# Minibinder variants against a contact-dependent growth inhibition immunity protein

A loop tyrosine, next to a leucine and an aspartate, marks the binding site on this contact-dependent growth inhibition system immunity protein from Streptomycetaceae. A 72-residue minibinder addresses the site mainly through its third and fourth helices. All structures and binding effects described here are computational predictions, not laboratory measurements.

Target sequence: MTRPVNRGRSIEELERERSPAPPADATRLVAAVHALRCQPIGELTVEAMRLLIRQDVGLRYLLPMAVELLQENPLAEGDLYPGDLLSAALSRDPAVWNKSPELRQVLCVIVSELVVVPPTLQEVIKQFRTASRCPGTAVAGGGVRSVGS

Starting binder: MSRRLRELLRALLESGSKRALEAFRAELEREGLVPEGASFAEVVAVIEQYAYDDFTPEEIEEIFRIIKRLWQ

Folding the sequences together gives this model.
Amino acid sequence: MTRPVNRGRSIEELERERSPAPPADATRLVAAVHALRCQPIGELTVEAMRLLIRQDVGLRYLLPMAVELLQENPLAEGDLYPGDLLSAALSRDPAVWNKSPELRQVLCVIVSELVVVPPTLQEVIKQFRTASRCPGTAVAGGGVRSVGS
Amino acid sequence: MSRRLRELLRALLESGSKRALEAFRAELEREGLVPEGASFAEVVAVIEQYAYDDFTPEEIEEIFRIIKRLWQ
Repeated sequence: MTRPVNRGRSIEELERERSPAPPADATRLVAAVHALRCQPIGELTVEAMRLLIRQDVGLRYLLPMAVELLQENPLAEGDLYPGDLLSAALSRDPAVWNKSPELRQVLCVIVSELVVVPPTLQEVIKQFRTASRCPGTAVAGGGVRSVGS
Repeated sequence: MSRRLRELLRALLESGSKRALEAFRAELEREGLVPEGASFAEVVAVIEQYAYDDFTPEEIEEIFRIIKRLWQ
């Protein structure tokens, strides 16, 4: 059971860990991640969520929020292409989803309900459904088999 | 990624040049990983699918920024 997260808080506040300012020679990505960790999570854009999720930052707080958004708009687009937030979520290490099986199940439903799967998402969806053992992904309808786990 | 694609993507990252982007795009087409005339989305999605074995997440985000800048 998950409790509602105060979306007026930043990842820094929710993790109870203050990050020092990045050094002057920090890369653009390091500086961007630092800045985004200090913003209220409810104010993060789709692109900010895509970026942070890709860096495995704040997943405990961001994945529930991203999945909720993806239920409303599975093809939500950051800066790259329609569905790039979904792609970021689906491509997490399976261990992330093993810790959050409820969210994994919601993602399985989201991908199963896509009417048209853009070419940009076909492989990541296929890999996610196989790794997560989403219902209806077994190639053997009606038969019970051990499938790669 | 093939060795050739890795070399071309590394060259793109290091140079940030349109010439390097076009060489990388041409090799993607030659290897059948994207269709002829592939869109920005198709190129970026292939990078996301294959490049994490050979490039860091930081390098990949910088590659996306470079490609987006050059694609305009």

Mutations are always in the binder. Each variant is built on and compared with the reference, the best design up to that point.

## 1. A45S and E62A

With A45S and E62A, the interface is predicted to bind far worse. In the reference, helix 3 residue A45 rests against target Y81 and T120, and helix 4 residue E62 forms a salt bridge with target R28. The variant cannot be placed reliably, and either the added hydroxyl or the lost charge could be responsible.

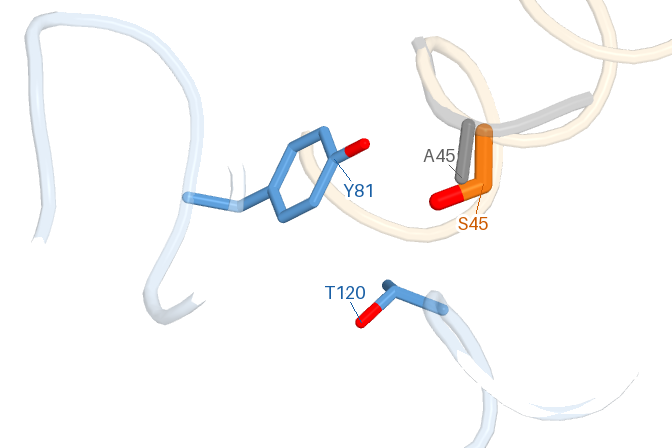
A45S near target Y81 and T120, overlaid on the reference pose, with the old side chain gray, the new one orange and target residues blue. Throughout, dashed lines are the polar contacts of just the one model drawn; the text goes by what most predictions agree on, which may be fewer bonds.

## 2. K68H

The K68H variant probably binds much less strongly, according to the model. K68, in helix 4, makes a salt bridge with target D79 and a hydrogen bond to its backbone. Shorter and mostly uncharged, histidine is unlikely to replace either, and no dependable pose emerges.

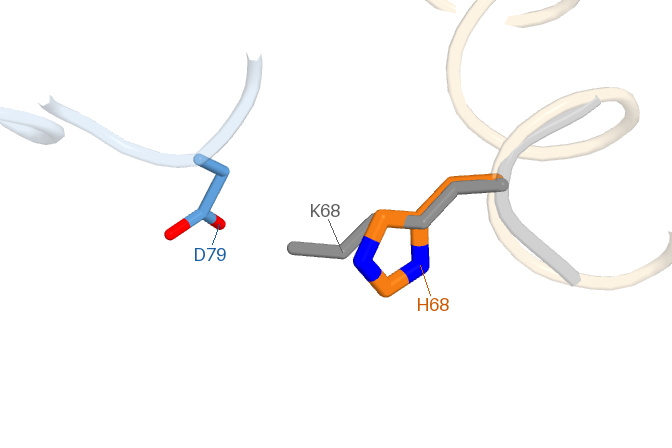
K68H beside target D79, overlaid on the reference pose.

## 3. E48V

For E48V, predicted affinity is lower than the reference's. E48, in helix 3, forms a salt bridge with target R54 and a hydrogen bond with target Y81. Valine can do neither and only grazes them, suggesting that the carboxylate matters.

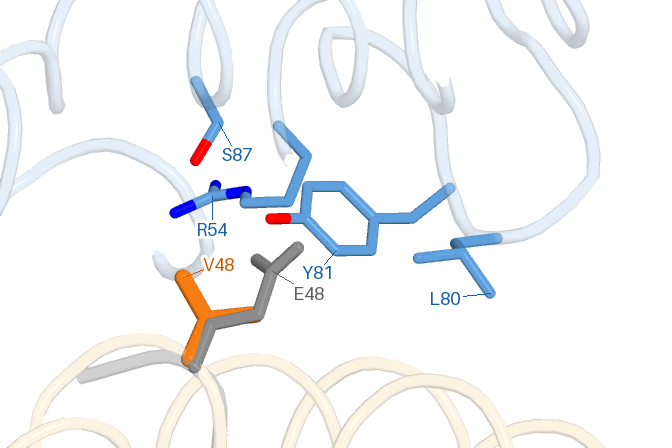
E48V with target R54, L80, Y81 and S87.

## 4. V44W and E48H

The computed effect of V44W with E48H is a large reduction in binding. V44, in helix 3, normally nestles against target L80 and Y81. Tryptophan may crowd them, while histidine removes the negative charge facing target R54. The pose is uncertain and the two effects cannot be separated.

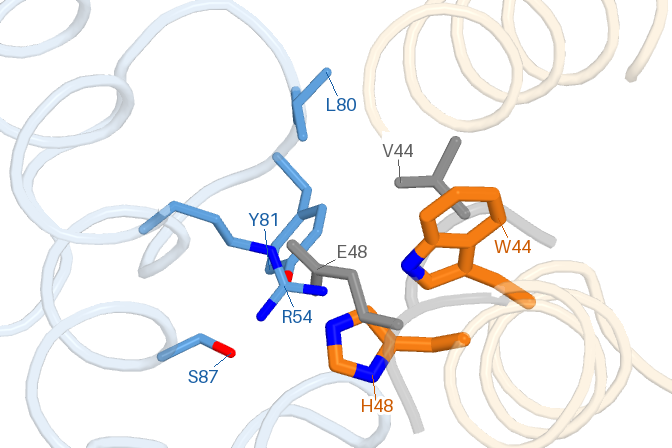
V44W and E48H with target R54, L80, Y81 and S87.

## 5. E58I and E61R

With E58I and E61R, the modelled interface binds far worse. In helix 4, E58 hydrogen-bonds to target T27, E61 pairs with target R50, and both touch target L29. Isoleucine cannot keep that hydrogen bond, and arginine could repel R50, but the variant has no trustworthy pose to test either idea.

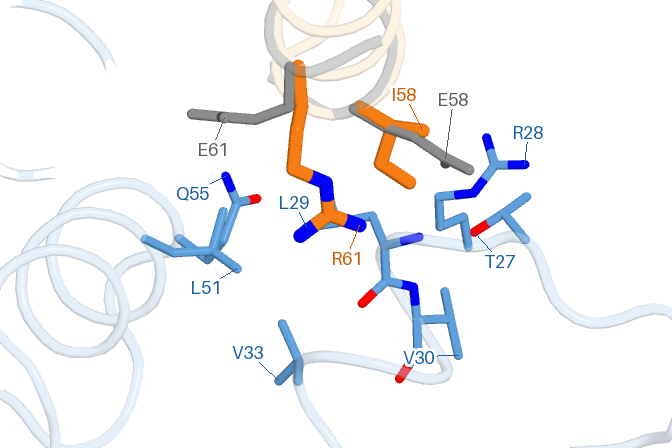
E58I and E61R near target T27, L29 and L51, overlaid on the reference pose.

## 6. P57A and F64L

The variant carrying P57A and F64L is expected to bind more strongly. In helix 4, P57 only brushes target L29 and Q55, whereas A57 makes a backbone hydrogen bond to Q55, plausibly because alanine has the amide hydrogen that proline lacks. L64 touches target L80 more lightly than F64 did. Neither mutation is isolated here, and both enter the reference.

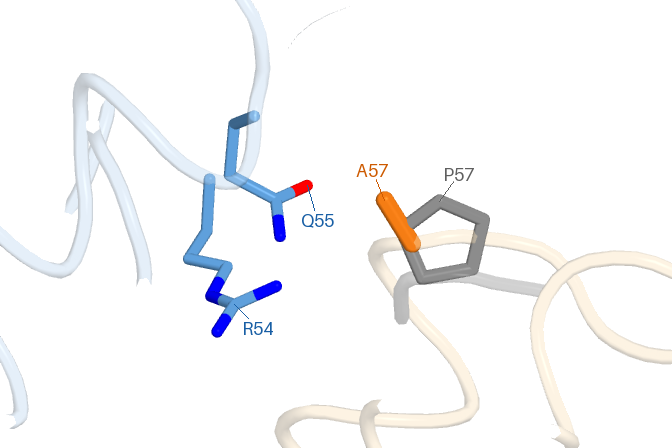
P57A with target R54 and Q55.

## 7. A45F

Computed affinity for A45F is much lower. Alanine sits against target T120, but the phenyl ring lies against target E123 instead. Binder E48 loses its packing with target R54 and Y81, and binder Q49 its packing with E123. The ring seems too large to let helix 3 seat closely.

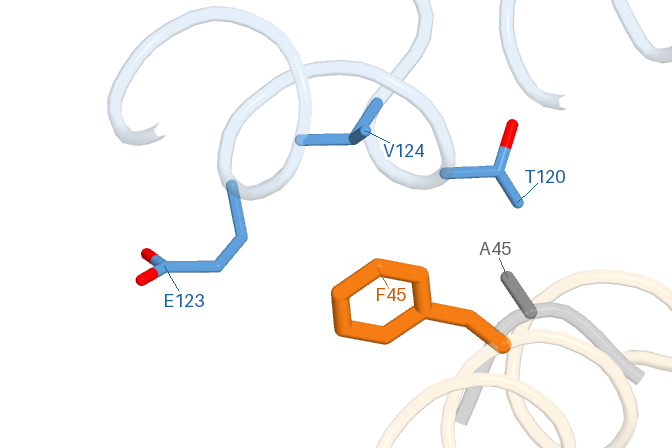
A45F with target T120, E123 and V124.

## 8. E48D and R65Y

Together, E48D and R65Y are predicted to improve binding. The shorter D48 keeps the salt bridge to target R54 and the hydrogen bond to target Y81, and binder Y52 now leans on R54. In helix 4, Y65 preserves contact with target R28 without the like-charge repulsion expected from R65. Either change may contribute, and both are carried forward.

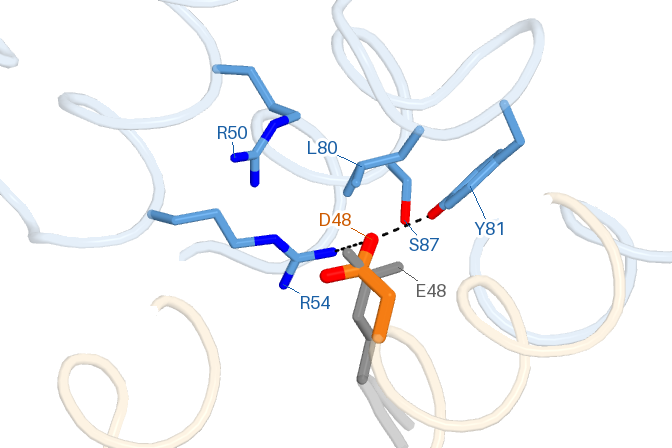
E48D with target R50, R54, Y81 and S87.

## 9. V44T and Y65A

With V44T and Y65A, the predicted interface binds about as well as before. Threonine, shaped much like valine, stays against target L80, while A65 has no lasting contact with the target. The ring's contact with target R28 may be dispensable, although the mutations could offset each other. The reference is unchanged.

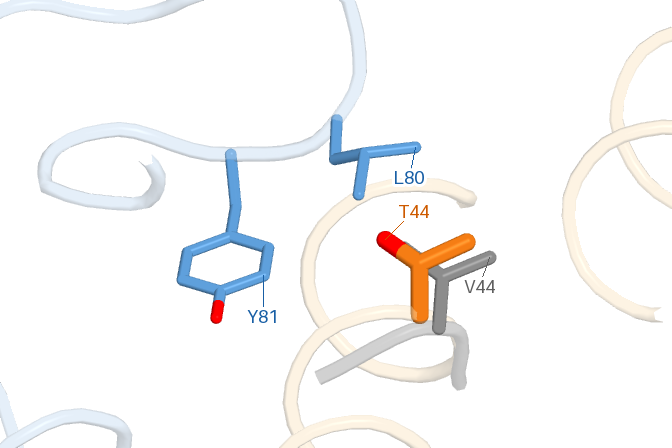
V44T with target L80 and Y81.

## 10. A57E

The A57E variant is expected to bind far less strongly. Glutamate gains a salt bridge with target R54, but the backbone hydrogen bond to target Q55 disappears. Hydrogen bonds gained by binder Y52 and E58 do not compensate. A longer side chain may keep this backbone from approaching Q55.

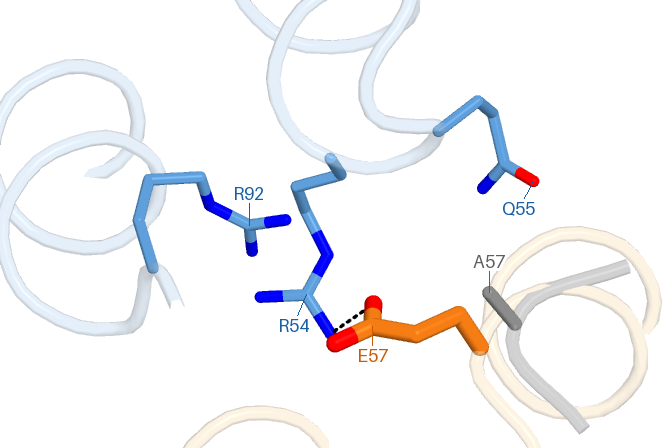
A57E with target R54, Q55 and R92.

## 11. V44I

Modelled affinity for V44I is lower. Isoleucine keeps valine's contact with target L80 and also reaches target Y81. The contacts do not explain the decline, though space here may be tight.

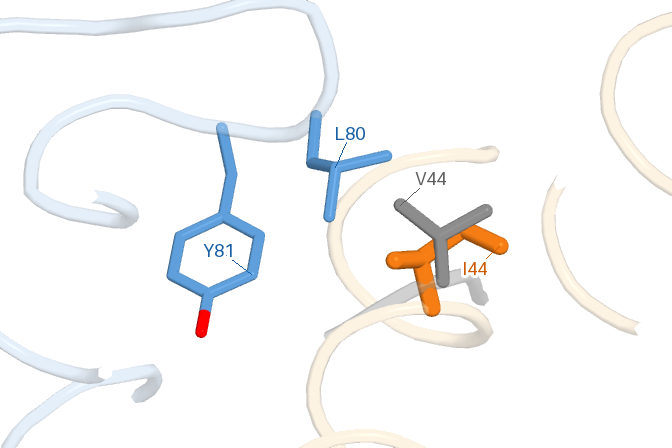
V44I with target L80 and Y81.

## 12. Q49K and A57L

The predicted effect of Q49K with A57L is to reduce binding sharply. Q49, in helix 3, skims target T120, E123 and V124; lysine settles against E123 but forms no salt bridge. L57 makes only glancing contact with target R54 and Q55, and the backbone hydrogen bond is again lost.

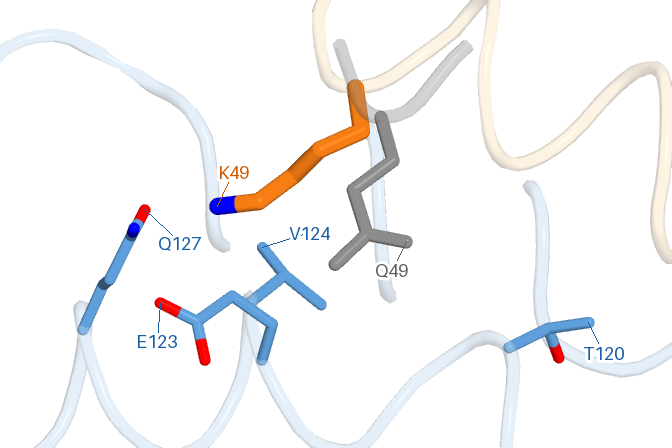
Q49K with target T120, E123, V124 and Q127.

## 13. D48M and E61W

With D48M and E61W, the computed interface binds far worse. These mutations remove the carboxylates paired with target R54 and R50, respectively, and no reliable pose is found. Hydrophobic side chains seem poor partners for these arginines, though neither mutation can be blamed alone.

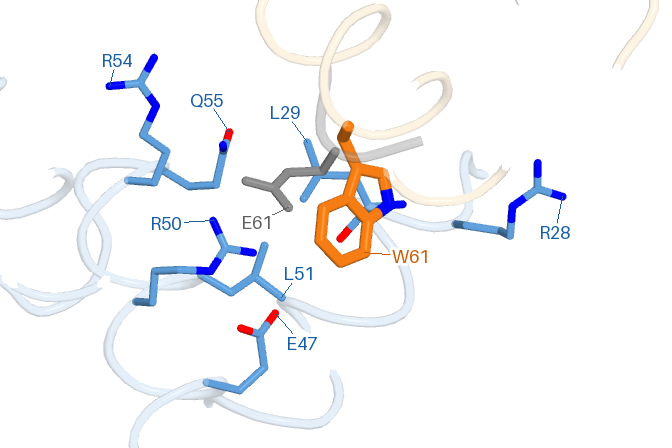
E61W with target L29, R50, L51 and R54.

## 14. A57L

The A57L variant probably binds less strongly in the model. Leucine lies against target Q55, but the backbone hydrogen bond is gone, consistent with a need for a small residue. The decline is milder than in variant 12, suggesting that Q49K added a penalty there.

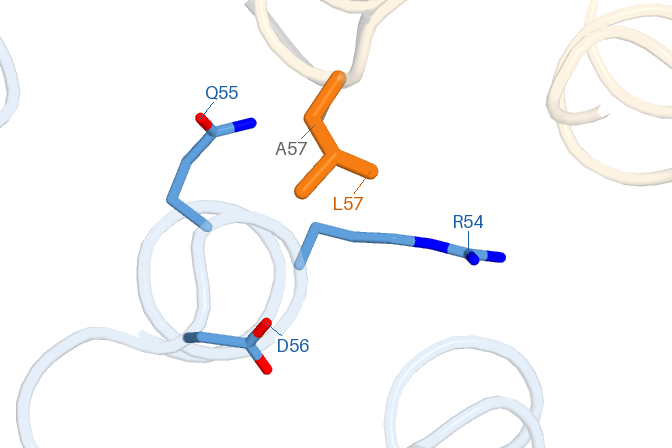
A57L with target R54, Q55 and D56.

## 15. F40M

Predicted affinity for F40M is lower. F40, in helix 3, lies against target L80, whereas methionine only brushes L80 and the neighboring D79. A flexible chain probably covers this leucine less well than a rigid ring.

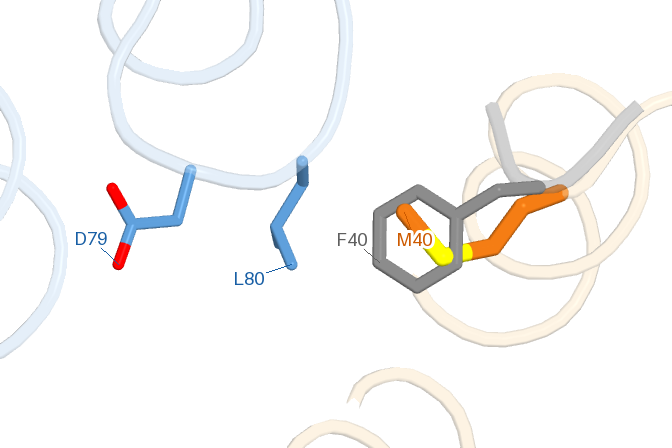
F40M with target D79 and L80.

## 16. L64F

The modelled effect of L64F is to improve binding. Both side chains contact target L80, but the restored ring may cover it better, and binder Y52 gains a hydrogen bond to target R54. The mutation is kept. It also suggests that P57A drove the gain in variant 6, although the background has since changed.

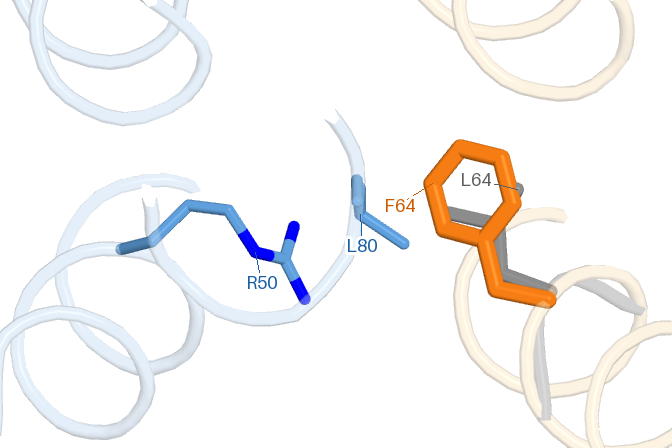
L64F with target R50 and L80.

## The best design

Variant 16 is the best overall, with a confidently modelled interface and far better predicted binding than the start. Its net mutations are E48D, P57A and R65Y.

Final binder: MSRRLRELLRALLESGSKRALEAFRAELEREGLVPEGASFAEVVAVIDQYAYDDFTAEEIEEIFYIIKRLWQ

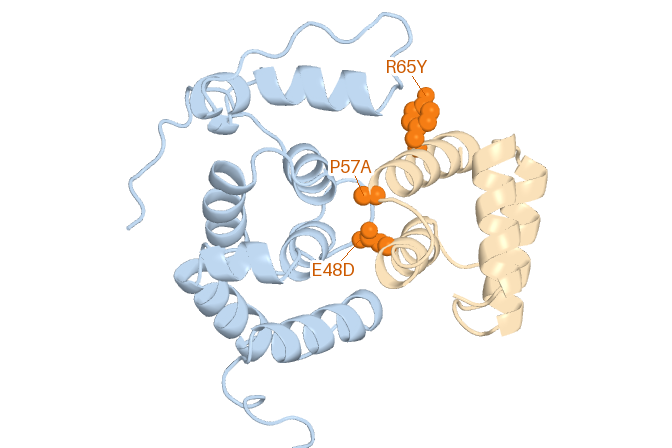
The final complex, with the target pale blue, the binder pale orange and side chains that differ from the start as orange spheres.

## What this target wants

The predictions favor close coverage of the target's D79–Y81 loop. Binder positions 40 and 64 do best with phenylalanine against target L80, position 44 with a valine-sized side chain, and position 45 with alanine against target Y81 and T120. Lysine at binder position 68 suits target D79.

They also favor complementary charge along the target's arginines. A carboxylate at binder position 48 engages target R54 and Y81, with binder Y52 supporting R54. Binder E61 and E62 pair with target R50 and R28, though neither is tested alone. A neutral residue at binder position 65 avoids like charge beside R28, and alanine at 57 allows the backbone bond to target Q55.

The predictions disfavor extra bulk at binder positions 44, 45 and 57, slimmer replacements for the phenylalanines, and loss of the established salt bridges. An added contact, even a salt bridge, need not improve predicted binding when it displaces an existing one.